The target is PurS, a subunit of phosphoribosylformylglycinamidine synthase from Chloroflexota, an enzyme of purine biosynthesis. The site combines a largely charged helix, the loop and strand that follow it, and a polar loop from earlier in the chain.

Target sequence: MLIYNYEVKILYKDNVNDPQGLTITESANRIGFDGIKSIRSGKIFMVEIESDSAENAENAVAEISDKLLSNPIIEKFSFEKL

The binder is an antibody Fv with this starting sequence: VH: QVQLQESGPGLVKPSETLSLTCTVSGFSIIFRTWHWVRQAPGKGLEWLGVIAYNGGTAYNTPFTSRLTISVDTSKNQFSLKLSSVTAADTAVYYCAREQFHALDHWGQGTLVTVSS VL: EIVLTQSPDFQSVTPKEKVTITCRASQSIGKDLHWYQQKPDQSPKLLIKHATTLASGIPSRFSGSGSGTDFTLTINSLEAEDAATYYCQQETTTTWTFGQGTKLEIK

The two are predicted to dock like this:
Amino acid sequence: MLIYNYEVKILYKDNVNDPQGLTITESANRIGFDGIKSIRSGKIFMVEIESDSAENAENAVAEISDKLLSNPIIEKFSFEKL
Amino acid sequence: QVQLQESGPGLVKPSETLSLTCTVSGFSIIFRTWHWVRQAPGKGLEWLGVIAYNGGTAYNTPFTSRLTISVDTSKNQFSLKLSSVTAADTAVYYCAREQFHALDHWGQGTLVTVSS
Amino acid sequence: EIVLTQSPDFQSVTPKEKVTITCRASQSIGKDLHWYQQKPDQSPKLLIKHATTLASGIPSRFSGSGSGTDFTLTINSLEAEDAATYYCQQETTTTWTFGQGTKLEIK
Repeated sequence: MLIYNYEVKILYKDNVNDPQGLTITESANRIGFDGIKSIRSGKIFMVEIESDSAENAENAVAEISDKLLSNPIIEKFSFEKL
Repeated sequence: QVQLQESGPGLVKPSETLSLTCTVSGFSIIFRTWHWVRQAPGKGLEWLGVIAYNGGTAYNTPFTSRLTISVDTSKNQFSLKLSSVTAADTAVYYCAREQFHALDHWGQGTLVTVSS
Repeated sequence: EIVLTQSPDFQSVTPKEKVTITCRASQSIGKDLHWYQQKPDQSPKLLIKHATTLASGIPSRFSGSGSGTDFTLTINSLEAEDAATYYCQQETTTTWTFGQGTKLEIK
């Protein structure tokens, strides 16, 4: 059994409202960043997993990203082994 | 192995409600998202909507006022209700499982005819 | 709404030939595109996920390519059993859409 580390990124789907991102975009425009058209927020999860192989670790991270870390209707995920 | 089976009346009168149930075996319904897709005779696939493990839903725009998708976790089933049907709703109705944003398992489909 | 336009609508093909089907999205969808095969009187079957990845159990003669707005499904050496209708589908927004379908028939 080895320890594997993953970075999981969660973002809203393109058509989903992002109130935090919208507020930040408006504030950026107010303080002079006129060229910024959009800022979108997301989440990052740092996942540590014990597994007997890299393949099994990746499969488990994909499963928990899809099942628990993201809302599969309104969000998308990606991950990277560290 | 995951199996999906559609069930419900094959004939529905105009203006009434079309009601179908998808029974899922070999997999717990609360760990994925579940879709309804239909296909009018001789036509292409039309996505109707989805339900997630937390009860959240999304519906295709033309159906938002008529479509309800629900889940019964105790029976491992999810269901479709489409109100105020017309002949245009005659189609084969498929239920499907989503995994990683793709529909990897489909039911065999059930034909529903809307006719007097 | 994201519209997916497939080309061609219909193609009569000869076994052993290479067949190319295209799908164009009305806006960029990254790689959030999947391909399905539907043989006559059967349910659809997942062929390609995320534009390029073969689904489990799909023969290697099938391949997918593209990103953004232009996507291609390729059958490198057509077999008789590949006579079917092929659909692309996008999932980049909460409302999913299918292309209109491409029907392949054997000459």

Binder residues are marked HC for heavy chain or LC for light chain, and numbering runs sequentially along each chain rather than by an antibody scheme. All structures and outcomes here are computed predictions, untested in the laboratory.

In the starting model, HC Phe31, Arg32 and Phe100 meet the target helix, while HC Thr33, Val50, Ala52 and His101 gather around target Pro72 and Ile73. LC Glu91, Thr93 and Thr94 hold the polar loop at target Lys13 and Asn15. Each design is built on, and compared with, the best so far, called the current lead.

The first design pairs HC p.Thr57Val with LC p.Thr93Asn, and predicted binding is weaker. In the lead, HC Thr57 grazes target Ile73 and LC Thr93 rests against target Asn15. The variant cannot be placed reliably on the target, so its contacts are unknown and neither mutation can be singled out. Both are dropped.

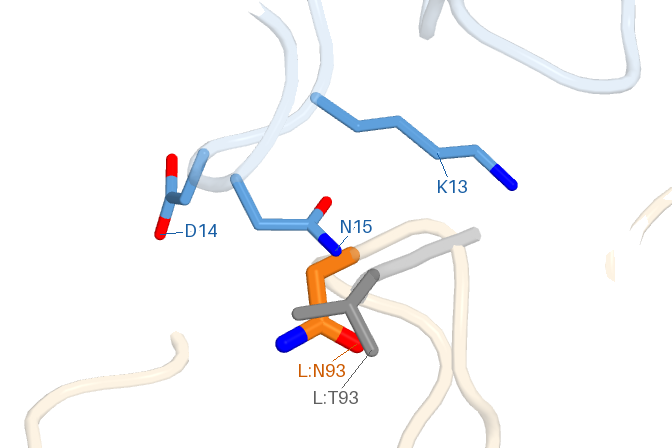
LC p.Thr93Asn near target Lys13, Asp14 and Asn15, with the old side chain in gray, the new one in orange and target residues in blue. Each close-up shows one of several predicted models, with close polar atoms joined by dashes; the discussion ignores those that don't recur across predictions.

HC p.Tyr53Phe is predicted to be neutral. This mutation removes a hydroxyl group in CDR-H2, but neither ring makes a lasting contact with the target, so there is probably little to gain or lose. The starting design remains the lead.

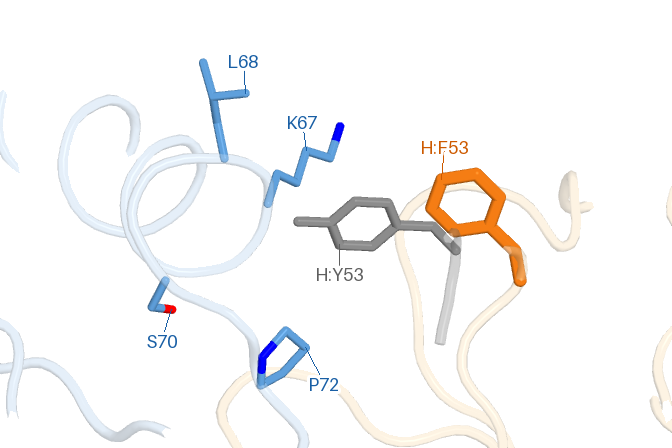
HC p.Tyr53Phe with target Lys67, Leu68, Ser70 and Pro72.

Combining HC p.Phe31Ala with LC p.Thr92Ser leaves predicted binding about the same. HC Phe31 lies against target Lys67, which alanine hardly reaches, and HC Thr33 also loses its packing with target Pro72. Meanwhile, LC Ser92 hydrogen-bonds to target Asp14, including backbone to backbone, where threonine only skims the surface. Loss and gain may cancel, or both may be small. Neither mutation is kept.

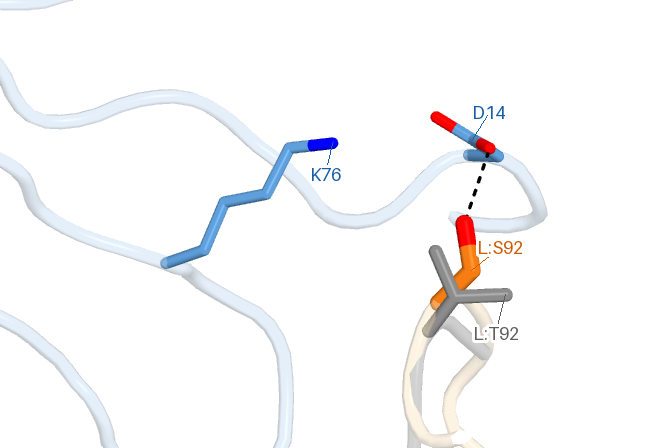
LC p.Thr92Ser with target Asp14 and Lys76.

With HC p.Thr33Phe, the Fv is predicted to bind far worse. The compact threonine in CDR-H1 sits against target Pro72, and the variant has no dependable binding pose. A likely reason is that a phenyl ring needs more room than the target loop leaves here. Threonine stays.

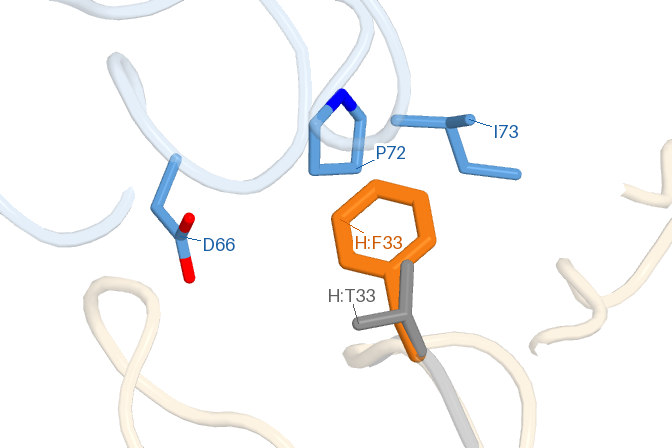
HC p.Thr33Phe laid onto the lead's pose, with target Asp66, Pro72 and Ile73.

The next design carries HC p.Phe31Tyr and HC p.Val50Ile, which together are expected to hurt. One adds a hydroxyl to the ring beside target Lys67, and the other enlarges a side chain already touching target Ile73. Either could disturb a close fit, but the modelled complex is too uncertain to show how. The pair is discarded.

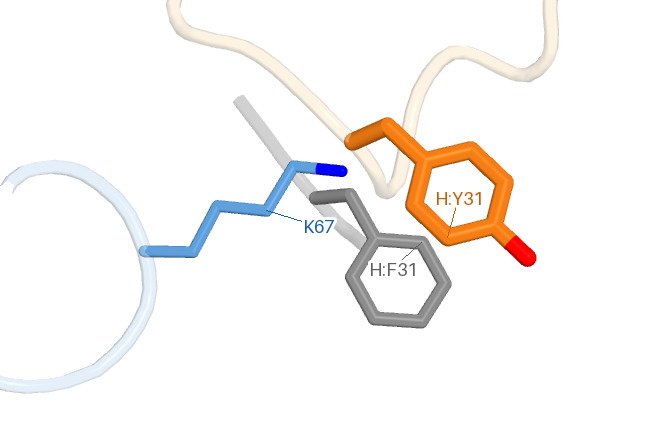
HC p.Phe31Tyr with target Lys67.

HC p.Thr33Trp is predicted to be strongly deleterious and is rejected. As with phenylalanine, replacing the threonine that meets target Pro72 leaves no trustworthy pose. The similar result for both aromatic residues supports the inference that this position has little spare volume.

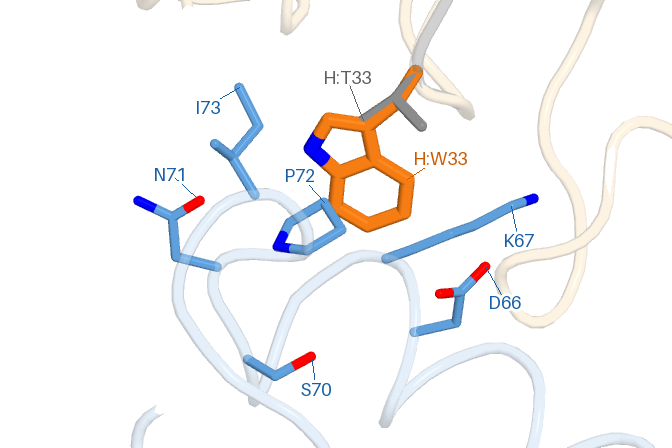
HC p.Thr33Trp superimposed on the lead's pose, near target Asp66, Lys67, Asn71, Pro72 and Ile73.

HC p.Phe31Trp makes essentially no difference to predicted binding. The indole lies against target Lys67 just as the phenyl ring does. Lysine's long aliphatic stem can accommodate either ring, and the extra surface apparently adds nothing, so phenylalanine is retained.

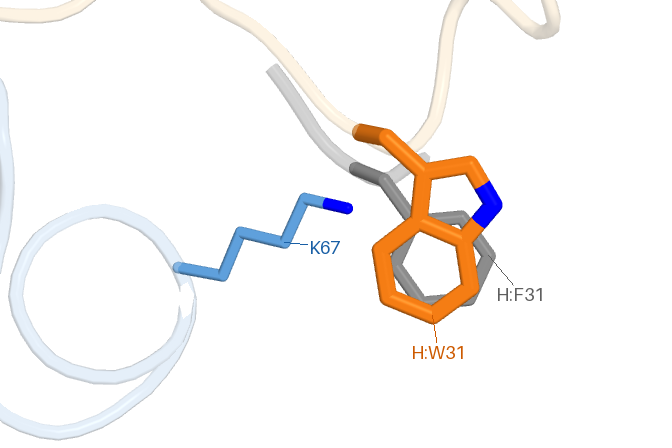
HC p.Phe31Trp beside target Lys67.

In CDR-H2, HC p.Gly56Glu is expected to help. Glycine only brushes target Ile73, whereas glutamate packs against it and hydrogen-bonds to target Asn71. Elsewhere, HC Arg32 gains packing with target Lys67 and HC Ala52 loses its packing with target Ile73. Glutamate plausibly suits this mixed surface because its methylene groups can cover a hydrophobic neighbour while its carboxylate accepts a hydrogen bond. This design becomes the current lead.

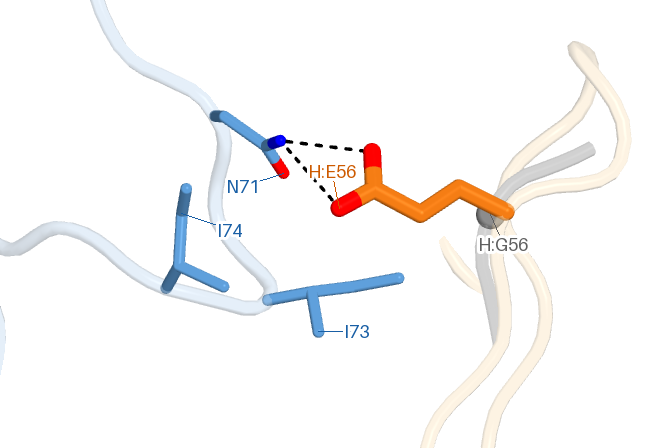
HC p.Gly56Glu with target Asn71, Ile73 and Ile74.

On that background, HC p.Val50Trp makes predicted binding much weaker. Valine offers target Ile73 a small hydrophobic partner, and with tryptophan the Fv has no well-defined placement. Since both residues are hydrophobic, crowding is the likelier explanation. That would also fit the earlier design containing HC Ile50, although its second mutation clouds the comparison. Valine is kept.

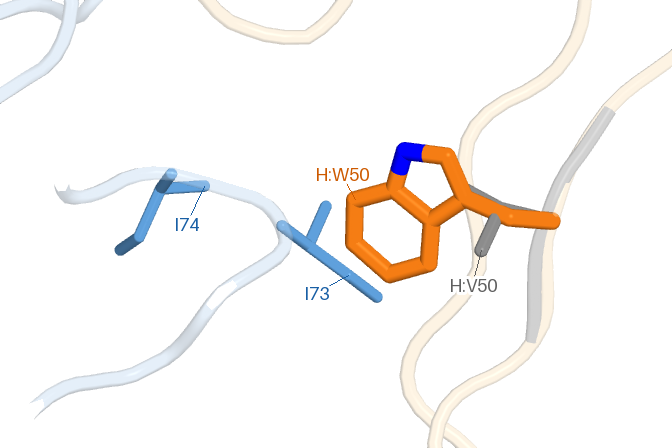
HC p.Val50Trp laid onto the lead's pose, with target Ile73 and Ile74.

A design with both LC p.Thr93Glu and LC p.Thr94Ser is predicted to bind far worse. In the current lead, both CDR-L3 threonines press against target Asn15. LC Thr94 also hydrogen-bonds to it through backbone and side chain, and touches target Ile74. Serine keeps the hydroxyl but gives up a methyl group, while glutamate adds length and charge. Either might upset this arrangement, but no reliable pose is available to show it, and neither is carried forward.

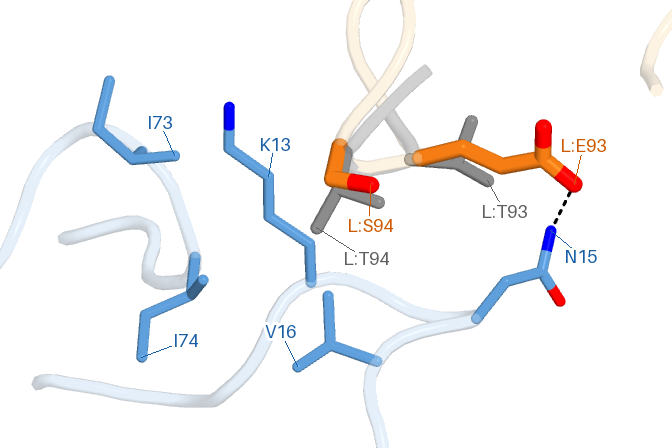
LC p.Thr93Glu and LC p.Thr94Ser with target Lys13, Asn15, Val16, Ile73 and Ile74.

In the same loop, LC p.Thr92His is predicted to be beneficial. Threonine makes only glancing contact with target Lys13 and Asp14, while histidine both hydrogen-bonds to Asp14 and packs against it. An imidazole ring is a good partner for aspartate, offering a hydrogen-bond donor and a flat surface. The packing may be what distinguishes it from the earlier LC Ser92, though serine is not tested alone. The mutation joins HC Glu56 in the current lead.

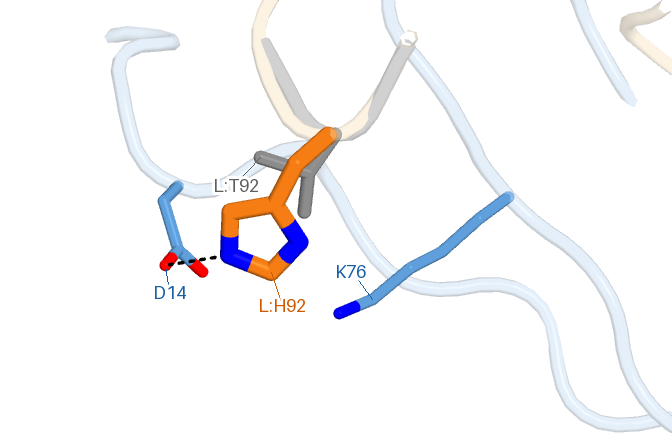
LC p.Thr92His with target Asp14 and Lys76.

HC p.Gln99His, in CDR-H3, is expected neither to help nor to hurt. Glutamine lies at the fringe of target Glu63 and Asp66, and histidine forms a hydrogen bond to Glu63. However, the lead's packing of HC Phe31 with target Leu68 and of HC Arg32 with target Lys67 disappears, which may offset the new bond. The lead is unchanged.

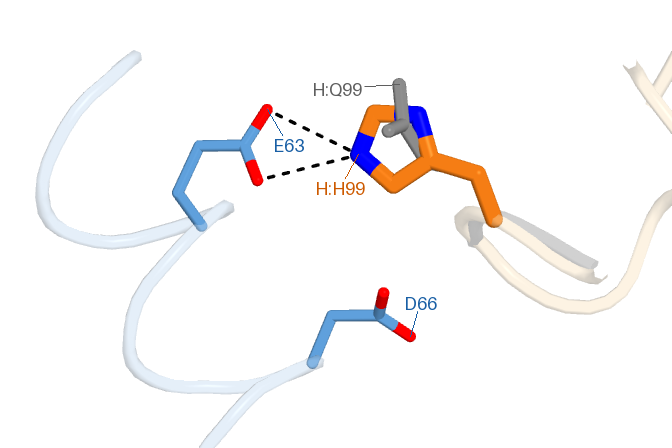
HC p.Gln99His with target Glu63 and Asp66.

At the adjacent position, HC p.Phe100Leu gives weaker predicted binding. Phenylalanine spreads across Ala62, Glu63 and Asp66 of the target helix. Leucine preserves the packing with Ala62 and Asp66 and a backbone hydrogen bond to Asp66, but no longer covers Glu63. HC Arg32 also loses a salt bridge to target Asp66 and its packing with target Lys67, and HC Phe31 parts from target Leu68. The broad ring thus seems to help seat neighbouring residues as well, and it stays.

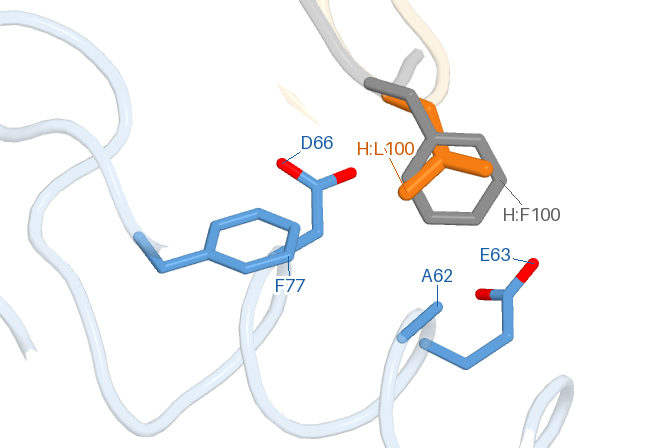
HC p.Phe100Leu with target Ala62, Glu63, Asp66 and Phe77.

The design carrying HC p.Ala52Asn is predicted to bind better. In the lead, alanine scarcely reaches target Ile73. The longer asparagine packs against it, while HC Glu56 gives up its own packing there. No new hydrogen bond appears, so the benefit may come from a better fit around the isoleucine, though the exchange of contacts does not fully explain it. HC Asn52 is carried forward.

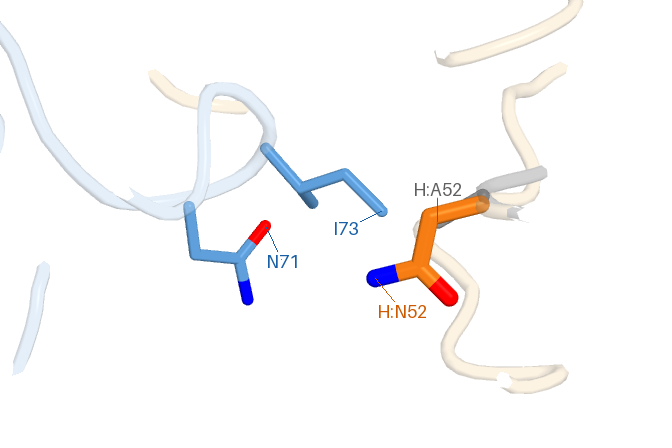
HC p.Ala52Asn with target Asn71 and Ile73.

Nearby, HC p.Asn54Lys is predicted to be neutral. Neither side chain engages the target consistently, so the added positive charge presumably finds no partner. The mutation is not adopted.

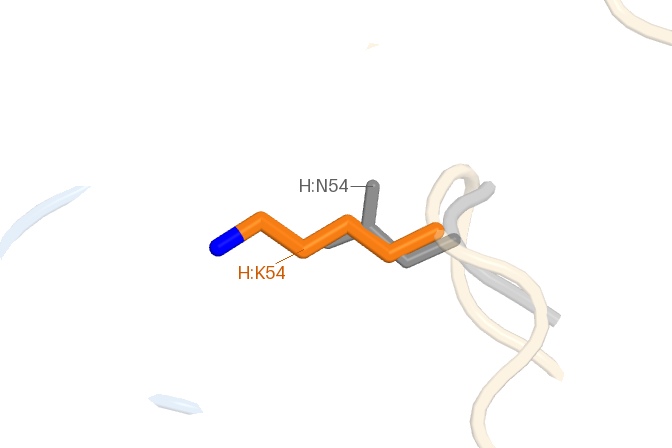
HC p.Asn54Lys, with no target residue close enough to be drawn.

When HC p.Trp34Phe and HC p.Gln99His are made together, predicted binding is stronger. Neither aromatic residue at HC position 34 has a stable target contact. HC His99 replaces glutamine's marginal contacts with a hydrogen bond, this time to target Lys67. HC Arg32 loses its salt bridges to target Glu63 and Asp66, but its positive charge also ceases to crowd that of target Lys67. The smaller ring may let the loops settle differently. However, HC Phe34 is not tested alone, and HC His99 alone is predicted to be neutral on an earlier lead, so the gain can be assigned only to the pair. Both are kept.

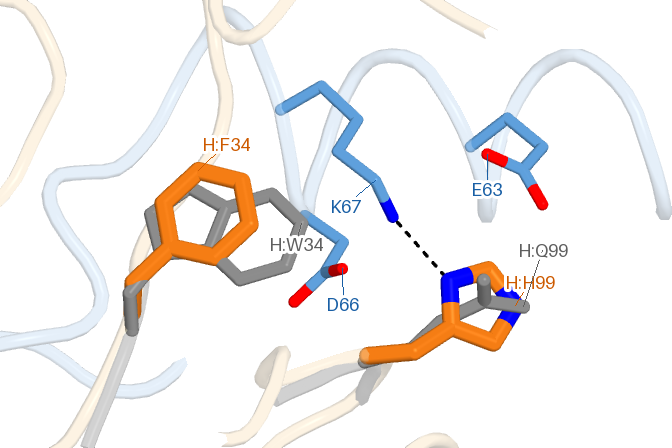
HC p.Trp34Phe and HC p.Gln99His with target Glu63, Asp66 and Lys67.

This last design is the best overall, with a confidently modelled interface and predicted binding far stronger than at the start. It carries HC p.Trp34Phe, p.Ala52Asn, p.Gly56Glu and p.Gln99His, together with LC p.Thr92His.

Final sequence: VH: QVQLQESGPGLVKPSETLSLTCTVSGFSIIFRTFHWVRQAPGKGLEWLGVINYNGETAYNTPFTSRLTISVDTSKNQFSLKLSSVTAADTAVYYCAREHFHALDHWGQGTLVTVSS VL: EIVLTQSPDFQSVTPKEKVTITCRASQSIGKDLHWYQQKPDQSPKLLIKHATTLASGIPSRFSGSGSGTDFTLTINSLEAEDAATYYCQQEHTTTWTFGQGTKLEIK

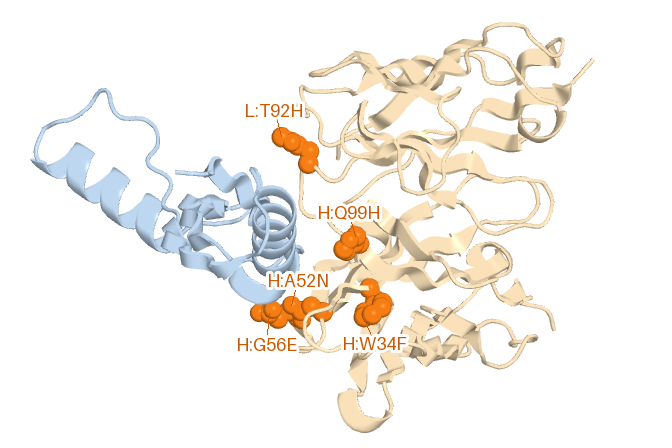
The whole final complex, with the target in pale blue, the binder in pale orange and side chains that differ from the start as orange spheres.

Along the target helix, the predictions favor aromatic surfaces. HC Phe100 covers target Ala62, Glu63 and Asp66, reaches Phe77 on the strand, and is preferred to leucine. HC Phe31 lies against target Lys67 and Leu68, in a position that also tolerates tryptophan. HC His99 supplies a hydrogen bond to target Lys67 and is favored in combination with HC Phe34.

Around target Pro72 and Ile73, they favor a close fit: compact HC Thr33 and Val50, HC Asn52 against the isoleucine, and HC Glu56 reaching to target Asn71. HC His101 covers the proline, although no alternative is tested.

At the polar loop, the favored design offers complementary charges and hydrogen bonds. LC Glu91, also never varied, pairs with target Lys13, LC His92 with target Asp14, and LC Thr93 and Thr94 with target Asn15.

The predictions argue most strongly against large aromatic residues at HC positions 33 and 50, and against exchanging LC Thr93 and Thr94 together for glutamate and serine. Mutations at HC positions 53 and 54, which make no lasting target contact, are expected to offer little.